Antibody Fv mutants against toxin ICK-18

The target was toxin ICK-18 from Trittame loki: FGENEGSTIDHDQNNCKGPGSRCSNKNECCKPKDMETYTYYCGSRWDSSSGDFVRKCVICNRESSMC

The starting Fv, with heavy (HC) and light (LC) chains each numbered sequentially: VH: EVQLVESGGGLVQPGGSLRLSCAASGFDVFLDSINWVRQAPGKGLEWVGEILDIDNGGTTHYAESVKGRFTISRDDSKNSLYLQMNSLKTEDTAVYYCARVTKYLSSSSGTYYFEMPWGQGTTVTVSS VL: DIVMTQTPLSLSVTPGQPASISCKSSQSLLHSKGFTFLNWVLQKPGQSPQRLIYENSKRDSGVPDRFSGSGSGTDFTLKISRVEAEDVGVYYCMQDLGHLTFGQGTKLEIK

Folding the sequences together gives this model.
């Protein structure tokens, strides 16, 4: 991921799951660099390979209606 | 305030190449699945291809009619997508649109989210 | 690919009268969690396509309540309770279960 992108994960995090990884709770997921603009959660996202919703680590822009 | 603006259309001869751009504002292109859809003169809408959001691996898929000739790419630093069209045929003549697609369920209501803002389109004419 | 079939392909309607457009999909668009991957899109003359209805029956922001979507599984209907002059254009059903596919379109004209 780009180092200057606020939605990319914080490089200082260890043992966290990146976006798209299976999860049970948000504590498993990597935080975005820019927590002012973005948030994160473990939520139901479309998994294209299975054609179903799967709980995944998600980064979301706070200004998006989808957040 | 979500906007998608296509550009780069023009007149090109069969066998030629052209690159279309889709500039996005109001959202981040890598967090959303973006599609190219075209409309030949007097015809209906036809899906051309997609690039998936990073949560789905950022992979690309194409309609059989364009596979091997067209390539979708993303430039996150410019918040833009590109459709590289090679080996153009007269049947590729169309207005080309980009459209945003993201699928997820809200945690509070289970609401399915799908937005499909369309730009004004950019016209590609493939003619001798 | 999921094939979407619309009928009729054209409609000519007197203002104030109802209109109905049918769409059939080659496979069920109903997800196991109960939502439906069916959308209706309108392309007015000289304009880009715009979504009217998503998830089968939900109107997009700013869409008048004279537009309604219904149906289940593979059979869907868009109804306009009272057609107005600004409703002219081409209506497409579209599915988003897989990659986007569209019906052939229904051209709505005023008599």
């Amino acid at each position: 991921f780009g180092e200057n992108e606020g939605s990319t994960i914080d490089h200082d995090q260890n043992n966290c799951k990146g976006p798209g990884s299976r999860c049970s709770n948000k504590n498993e997921c990597c935080k975005p660099k820019d927590m002012e603009t973005y948030t994160y959660y473990c939520g139901s996202r479309w998994d294209s390979s299975s054609g179903d919703f799967v709980r995944k680590c998600v980064i979301c822009n706070r200004e998006s209606s989808m957040c | 305030e979500v906007q998608l603006v296509e550009s780069g259309g023009g007149l090109v001869q069969p066998g030629g190449s052209l690159r279309l751009s889709c500039a996005a504002s109001g959202f981040d292109v890598f967090l959303d699945s973006i599609n190219w859809v075209r409309q030949a003169p007097g015809k209906g809408l036809e899906w051309v291809g997609e690039i998936l959001d990073i949560d789905n691996g950022g992979t690309t898929h194409y309609a059989e009619s364009v596979k091997g000739r067209f390539t979708i790419s993303r430039d996150d630093s410019k918040n833009s997508l590109y459709l590289q069209m090679n080996s153009l045929k007269t049947e590729d003549t169309a207005v080309y649109y980009c459209a945003r697609v993201t699928k997820y369920l809200s945690s509070s209501s289970g609401t399915y989210y799908f937005e499909m803002p369309w730009g004004q389109g950019t016209t590609v004419t493939v003619s001798s | 690919d999921i094939v979407m079939t619309q009928t009729p392909l054209s409609l000519s309607v007197t203002p104030g009268q109802p209109a109905s457009i049918s769409c059939k999909s080659s496979q069920s668009l109903l997800h196991s969690k109960g939502f439906t991957f069916l959308n209706w899109v309108l392309q007015k003359p000289g304009q880009s396509p715009q979504r009217l209805i998503y998830e089968n029956s939900k109107r997009d922001s700013g869409v008048p309540d004279r537009f309604s979507g219904s149906g289940s599984g593979t059979d869907f209907t868009l109804k306009i309770s009272r057609v107005e002059a600004e409703d002219v254009g081409v209506y497409y059903c579209m599915q988003d279960l897989g990659h986007l596919t569209f019906g052939q379109g229904t051209k709505l004209e005023i008599k």

Every structure and every verdict on binding here came from prediction, with nothing measured.

The first mutant, aspartate in place of HC Ser107, scored above the starting design and became the incumbent. Neither side chain at this CDR-H3 position held a steady contact with the toxin, so the contacts did not explain the gain.

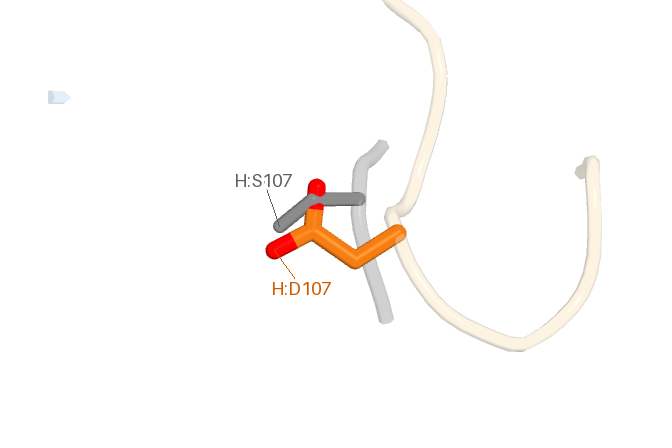
Aspartate (orange) in place of HC Ser107 (gray), with the old binder laid onto the new pose and no target residues (blue in other close-ups) near enough to draw. Here and below, any dashes link polar atoms that lie close in one sampled model; the description keeps to bonds found in a majority of the models.

Tyrosine in place of HC Asp55, with leucine in place of LC Lys33, scored level with the incumbent and was not kept. In a shifted pose, the CDR-H2 tyrosine lay against target Pro19, Gly20 and Val58, while CDR-L1 lost its salt bridge to target Asp52. Gain and loss may have cancelled.

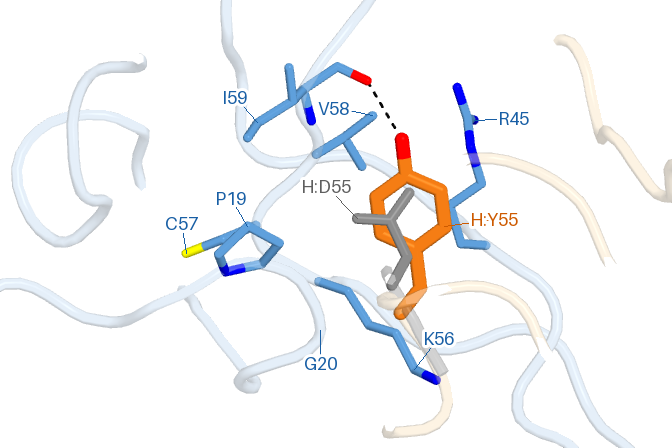
Tyrosine in place of HC Asp55, with target Pro19, Gly20, Val58 and Ile59.

Valine in place of HC Thr102, again with leucine in place of LC Lys33, was expected to make little difference and was set aside. The valine gave CDR-H3 a nonpolar contact with target Met66, but the bridge to target Asp52 disappeared again.

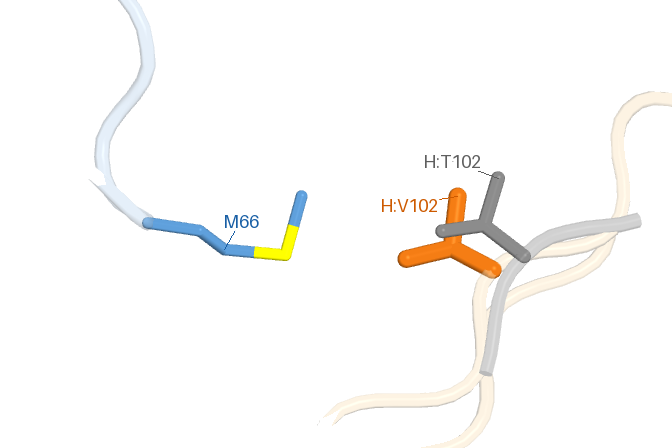
Valine in place of HC Thr102, beside target Met66.

The next mutant put alanine in place of HC Leu52, valine in place of both HC Thr102 and LC Asn56, and asparagine in place of LC Asp96. It scored above the incumbent, and all four mutations were carried forward. The pose shifted, and of the new residues only HC Val102 steadily touched the toxin, at Arg45 and Met66. Trading a hydroxyl for a methyl plausibly suited the methionine, though no single mutation could be credited.

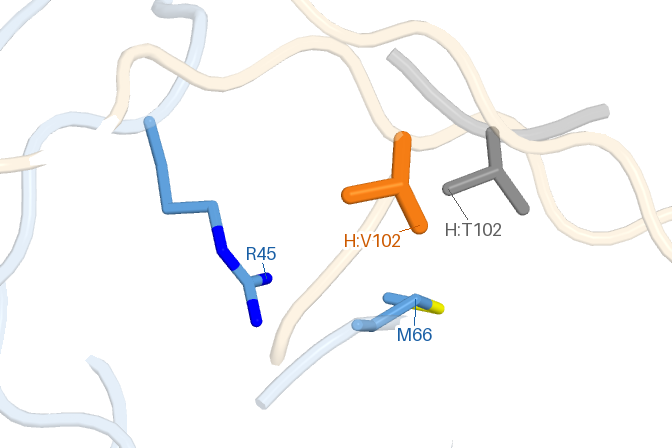
Valine in place of HC Thr102, with target Arg45 and Met66.

Tyrosine in place of HC Asp55, now with leucine in place of LC Val56, was expected to help, and this mutant became the incumbent. The aspartate had paired with target Arg22 but sat near the like charge of target Asp47. As the pose shifted, the tyrosine covered target Pro19, Gly20, Arg45 and Val58 and hydrogen-bonded to the toxin's backbone at Ile59. Broader packing and relief of repulsion were likely reasons, although LC Leu56, without steady contacts, could have acted indirectly.

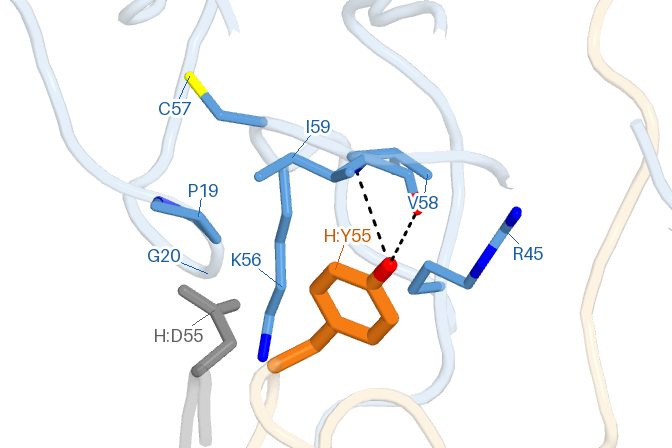
Tyrosine in place of HC Asp55, with the old binder laid onto the new pose, near target Pro19, Gly20, Arg45 and Val58.

Methionine in place of HC Ile34, histidine in place of HC Tyr113, lysine in place of LC Ser32 and leucine in place of LC Lys33 together tied with the incumbent, which stayed. LC Lys32 took over the salt bridge to target Asp52, perhaps compensating for its lost neighbour. Neither HC position engaged the toxin.

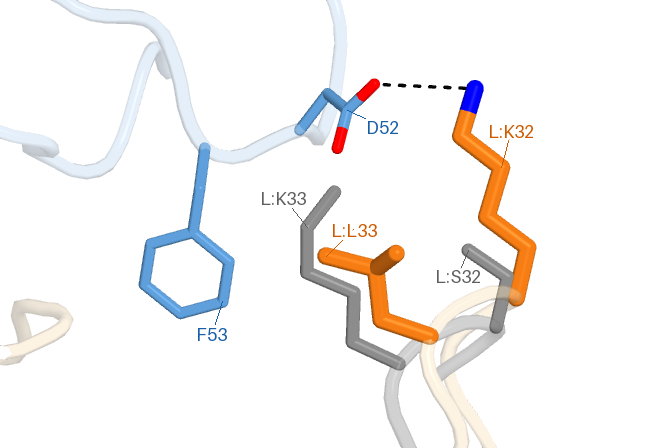
Lysine in place of LC Ser32 and leucine in place of LC Lys33, with target Asp52 and Phe53.

With lysine in place of HC Ala52, glutamate in place of HC Leu105, serine in place of HC Asp107 and tyrosine in place of LC Phe35, the design scored about the same and was not adopted. HC Asp107 had by now formed a salt bridge with target Arg55, which serine gave up. New hydrogen bonds, from HC Lys52 to target Ser48 and HC Glu105 to target Ser44, may have balanced the changes.

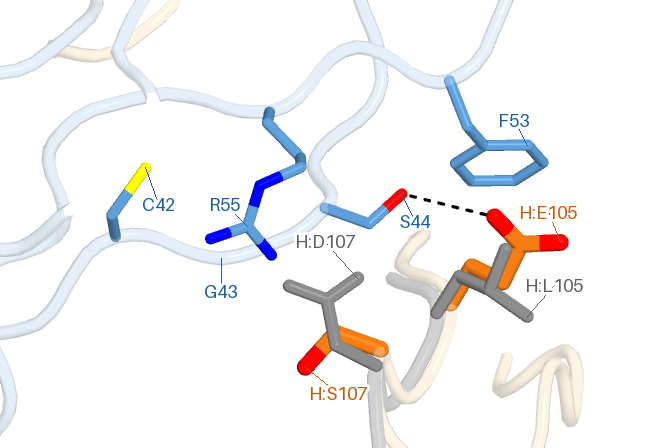
Serine in place of HC Asp107 and glutamate in place of HC Leu105, with target Ser44, Phe53 and Arg55.

Glycine alone in place of HC Asp107 was expected neither to help nor to hurt, and the aspartate stayed. The bridge to target Arg55 vanished, suggesting that it was dispensable, as ion pairs that compete with water often are.

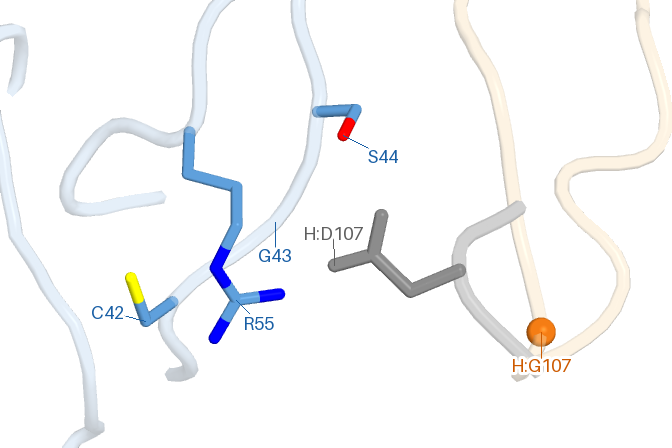
Glycine in place of HC Asp107, near target Gly43, Ser44 and Arg55.

The same glycine combined with tyrosine in place of LC His31 scored below the incumbent. Since glycine alone had been neutral, this pointed to the CDR-L1 tyrosine. Like histidine, it touched target Trp46 and hydrogen-bonded to target Asp52, but its bond to the toxin's backbone moved from Gly51 to Phe53. LC Phe35 also lost contact with target Phe53, so the larger ring may have crowded the site.

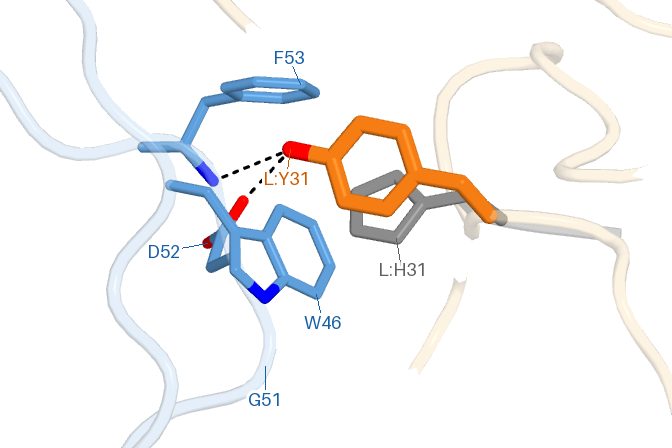
Tyrosine in place of LC His31, with target Trp46, Gly51, Asp52 and Phe53.

Methionine in place of HC Ile34, threonine in place of HC Val102, leucine in place of LC Lys33 and aspartate in place of LC Asn96 were together expected to hurt. Threonine still reached target Met66, but the bridges to target Asp52 and Arg55 were both lost. Two mutations reversed earlier accepted ones, and their effect could not be separated from the rest.

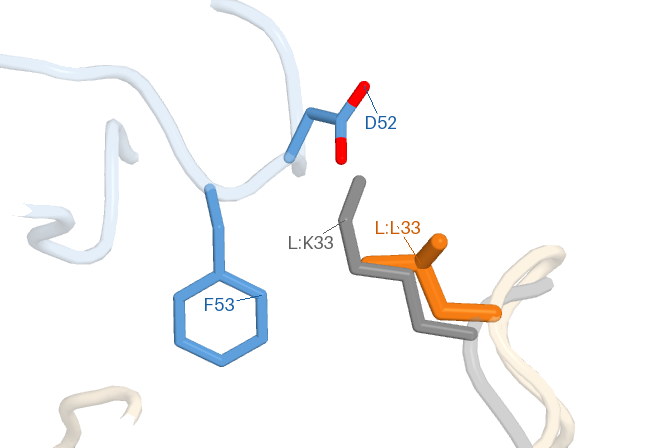
Leucine in place of LC Lys33, beside target Asp52 and Phe53.

A mutant with tryptophan in place of HC Tyr55 and threonine in place of HC Asp107 scored below the incumbent. Tryptophan kept much of the packing but left target Pro19, and hydrogen-bonded to the toxin's backbone at Cys57 instead of Ile59. Threonine lost the bridge to target Arg55. Glycine had lost that harmlessly, so a poorer fit of the bulkier indole seemed the likelier cause.

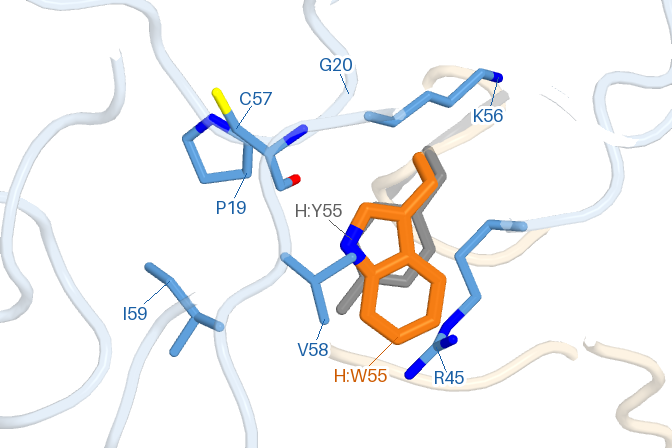
Tryptophan in place of HC Tyr55, with target Pro19, Cys57, Val58 and Ile59.

Histidine in place of HC Tyr113, with lysine in place of LC Ser32, scored on a par with the incumbent and was dropped. The histidine made no lasting contact. The lysine added another salt bridge to target Asp52 while LC His31 lost its hydrogen bond there, so the carboxylate may simply have traded partners.

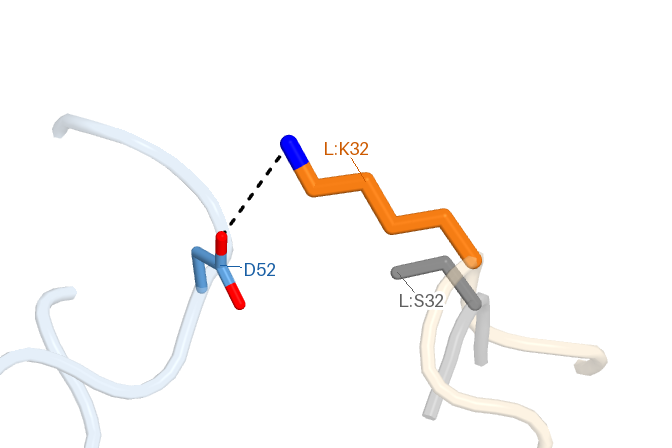
Lysine in place of LC Ser32, beside target Asp52.

Glycine in place of HC Tyr104, together with tyrosine in place of LC His31, scored far below the incumbent. The CDR-H3 ring had rested on target Arg45 and Met66, and glycine removed that packing and probably loosened the loop. The bridges to target Asp52 and Arg55 also went. The drop exceeded that of the earlier LC Tyr31 mutant, suggesting that HC Tyr104 mattered too.

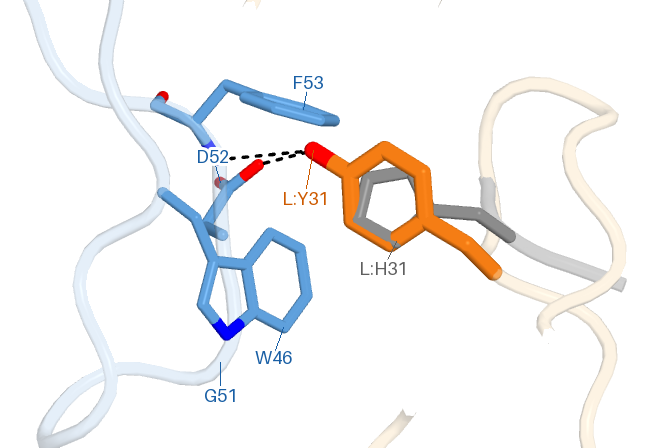
Tyrosine in place of LC His31, near target Trp46, Gly51, Asp52 and Phe53.

Tyrosine in place of both HC Phe30 and LC His31, with serine in place of both HC Asp107 and HC Gly110, was expected to hurt. The CDR-H1 ring moved from target Tyr38 to target Glu5, LC Tyr31 again missed target Gly51, and the same salt bridges broke. HC Ser110 had no steady partner. Any of these changes could have contributed.

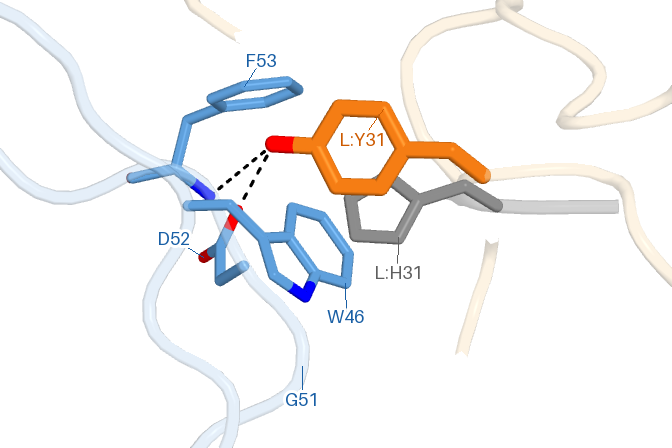
Target Trp46, Gly51, Asp52 and Phe53 around tyrosine in place of LC His31.

Another mutant carried glutamate in place of HC Leu31, methionine in place of HC Ile54, tyrosine in place of HC Asn56 and alanine in place of HC Leu105. It scored far below the incumbent, and its placement was too uncertain for new contacts to be read. The original aliphatic residues had covered target Ile59, Pro19, Ser44 and Phe53, and the asparagine had bonded to the toxin's backbone at Trp46 and Ser48. Disturbing all three HC loops probably removed too much support.

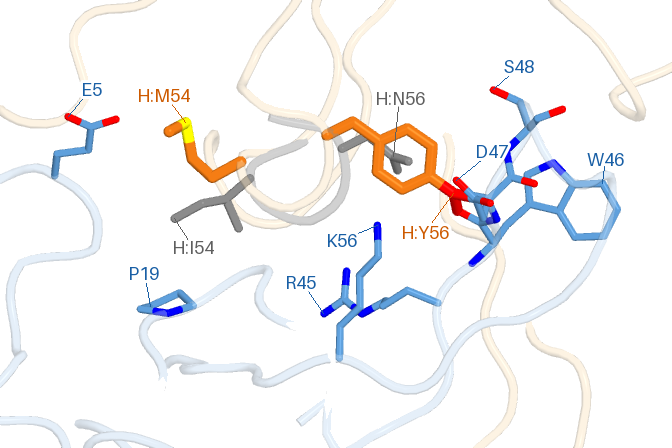
Tyrosine in place of HC Asn56 and methionine in place of HC Ile54, with target Pro19, Trp46 and Ser48.

Leucine in place of HC Val102, paired with tyrosine in place of LC His31, was expected to hurt. Leucine still met target Met66, but CDR-H1 lost packing against target Tyr38 and Ile59. LC Tyr31 repeated its altered bonding and was the likelier culprit, though leucine was not tested alone.

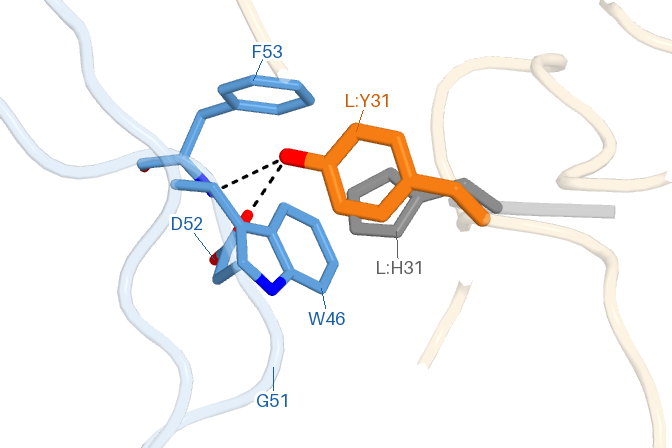
Tyrosine in place of LC His31, beside target Trp46, Gly51, Asp52 and Phe53.

Asparagine in place of HC Asp28, glutamine in place of HC Tyr104 and tyrosine in place of both LC His31 and LC Phe35 scored below the incumbent. Asparagine kept the hydrogen bonds to target Tyr38 and Asn61, and glutamine added bonds to target Arg45 and Met66. These apparently did not offset the other changes, which included LC Tyr35 leaving target Phe53 and lost HC packing against target Pro19, Tyr38 and Ile59.

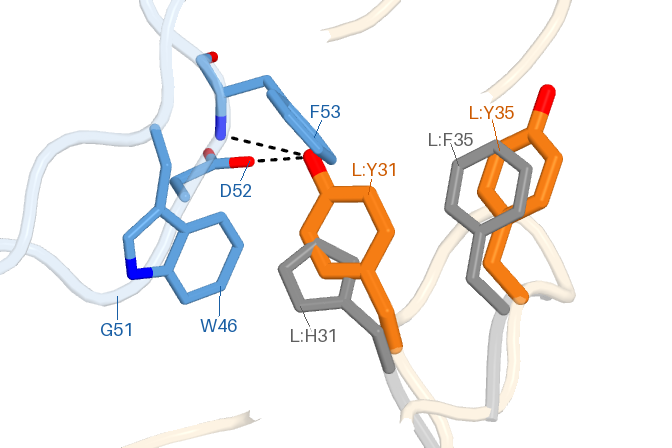
Tyrosines in place of LC His31 and LC Phe35, with target Trp46, Asp52 and Phe53.

Aspartate in place of LC Leu97 scored about even with the incumbent and was not retained. The CDR-L3 leucine had leaned on target Trp46, which aspartate only grazed. Other side chains around that indole probably made the contact expendable.

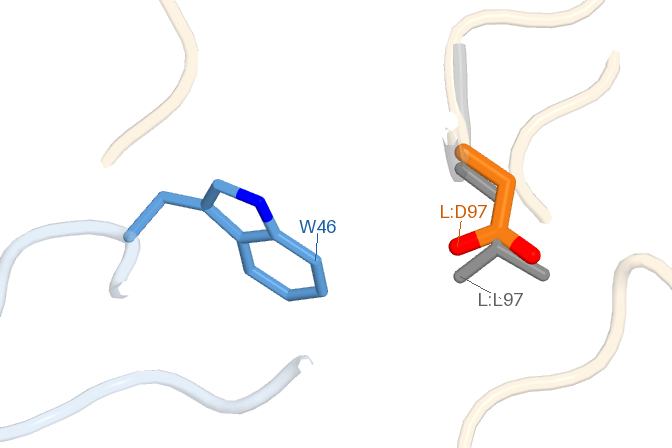
Aspartate in place of LC Leu97, beside target Trp46.

Tryptophan in place of HC Tyr55, valine in place of HC Tyr104, isoleucine in place of HC Asp107 and arginine in place of LC Lys33 were jointly expected to hurt. Tryptophan again missed target Pro19 and Ile59, and valine offered target Arg45 and Met66 a smaller surface. Isoleucine exchanged the bridge to target Arg55 for packing, while arginine preserved the one to target Asp52. Replacing the two tyrosines was a plausible but unisolated cause.

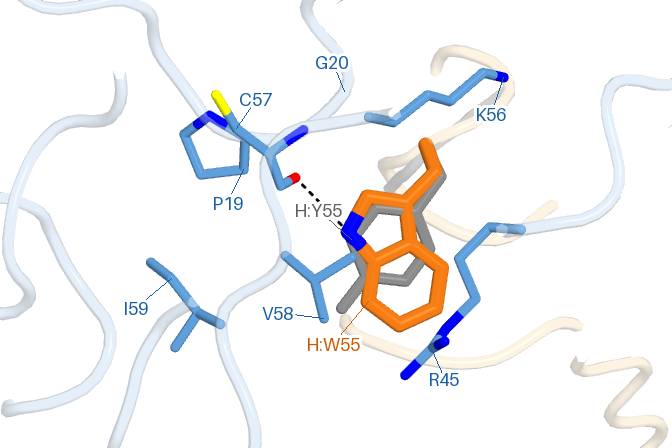
Tryptophan in place of HC Tyr55, near target Pro19, Gly20, Arg45 and Val58.

The best design was the fifth mutant, carrying HC Ala52, Tyr55, Val102 and Asp107 with LC Leu56 and Asn96. It scored far above the start, with a moderately confident predicted interface.

Its sequence: VH: EVQLVESGGGLVQPGGSLRLSCAASGFDVFLDSINWVRQAPGKGLEWVGEIADIYNGGTTHYAESVKGRFTISRDDSKNSLYLQMNSLKTEDTAVYYCARVVKYLSDSSGTYYFEMPWGQGTTVTVSS VL: DIVMTQTPLSLSVTPGQPASISCKSSQSLLHSKGFTFLNWVLQKPGQSPQRLIYELSKRDSGVPDRFSGSGSGTDFTLKISRVEAEDVGVYYCMQNLGHLTFGQGTKLEIK

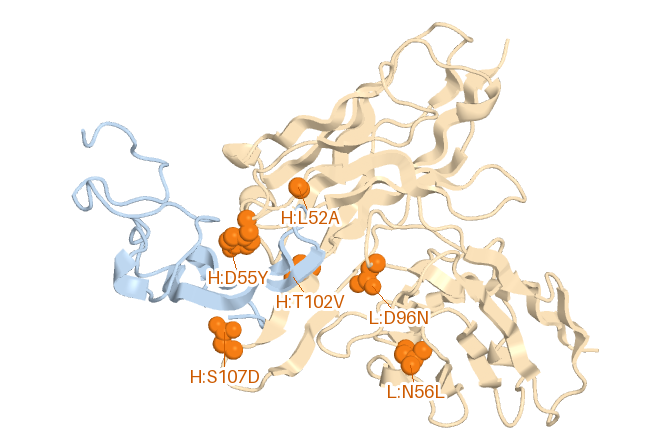
The final complex, with the target pale blue, the binder pale orange and side chains that differ from the start as orange spheres.

Overall, the predictions favored tyrosine at HC 55, packing against target Pro19, Gly20, Arg45 and Val58 and bonding to the nearby backbone, and a compact, hydrogen-bonding histidine at LC 31 beside target Trp46, Gly51 and Asp52. On evidence from combined mutations, they also favored a small nonpolar residue at HC 102 and an aromatic one at HC 104 around target Met66, aliphatic side chains at HC 31, 54 and 105, and asparagine at HC 56. A positive CDR-L1 residue near target Asp52 appeared useful, though a second brought no evident gain, and the contacts of HC Asp107 and LC Leu97 could each be spared. The predictions weighed most consistently against tyrosine at LC 31, and also against mutants with tryptophan at HC 55, a smaller residue at HC 104, or contact residues replaced in all three HC loops at once.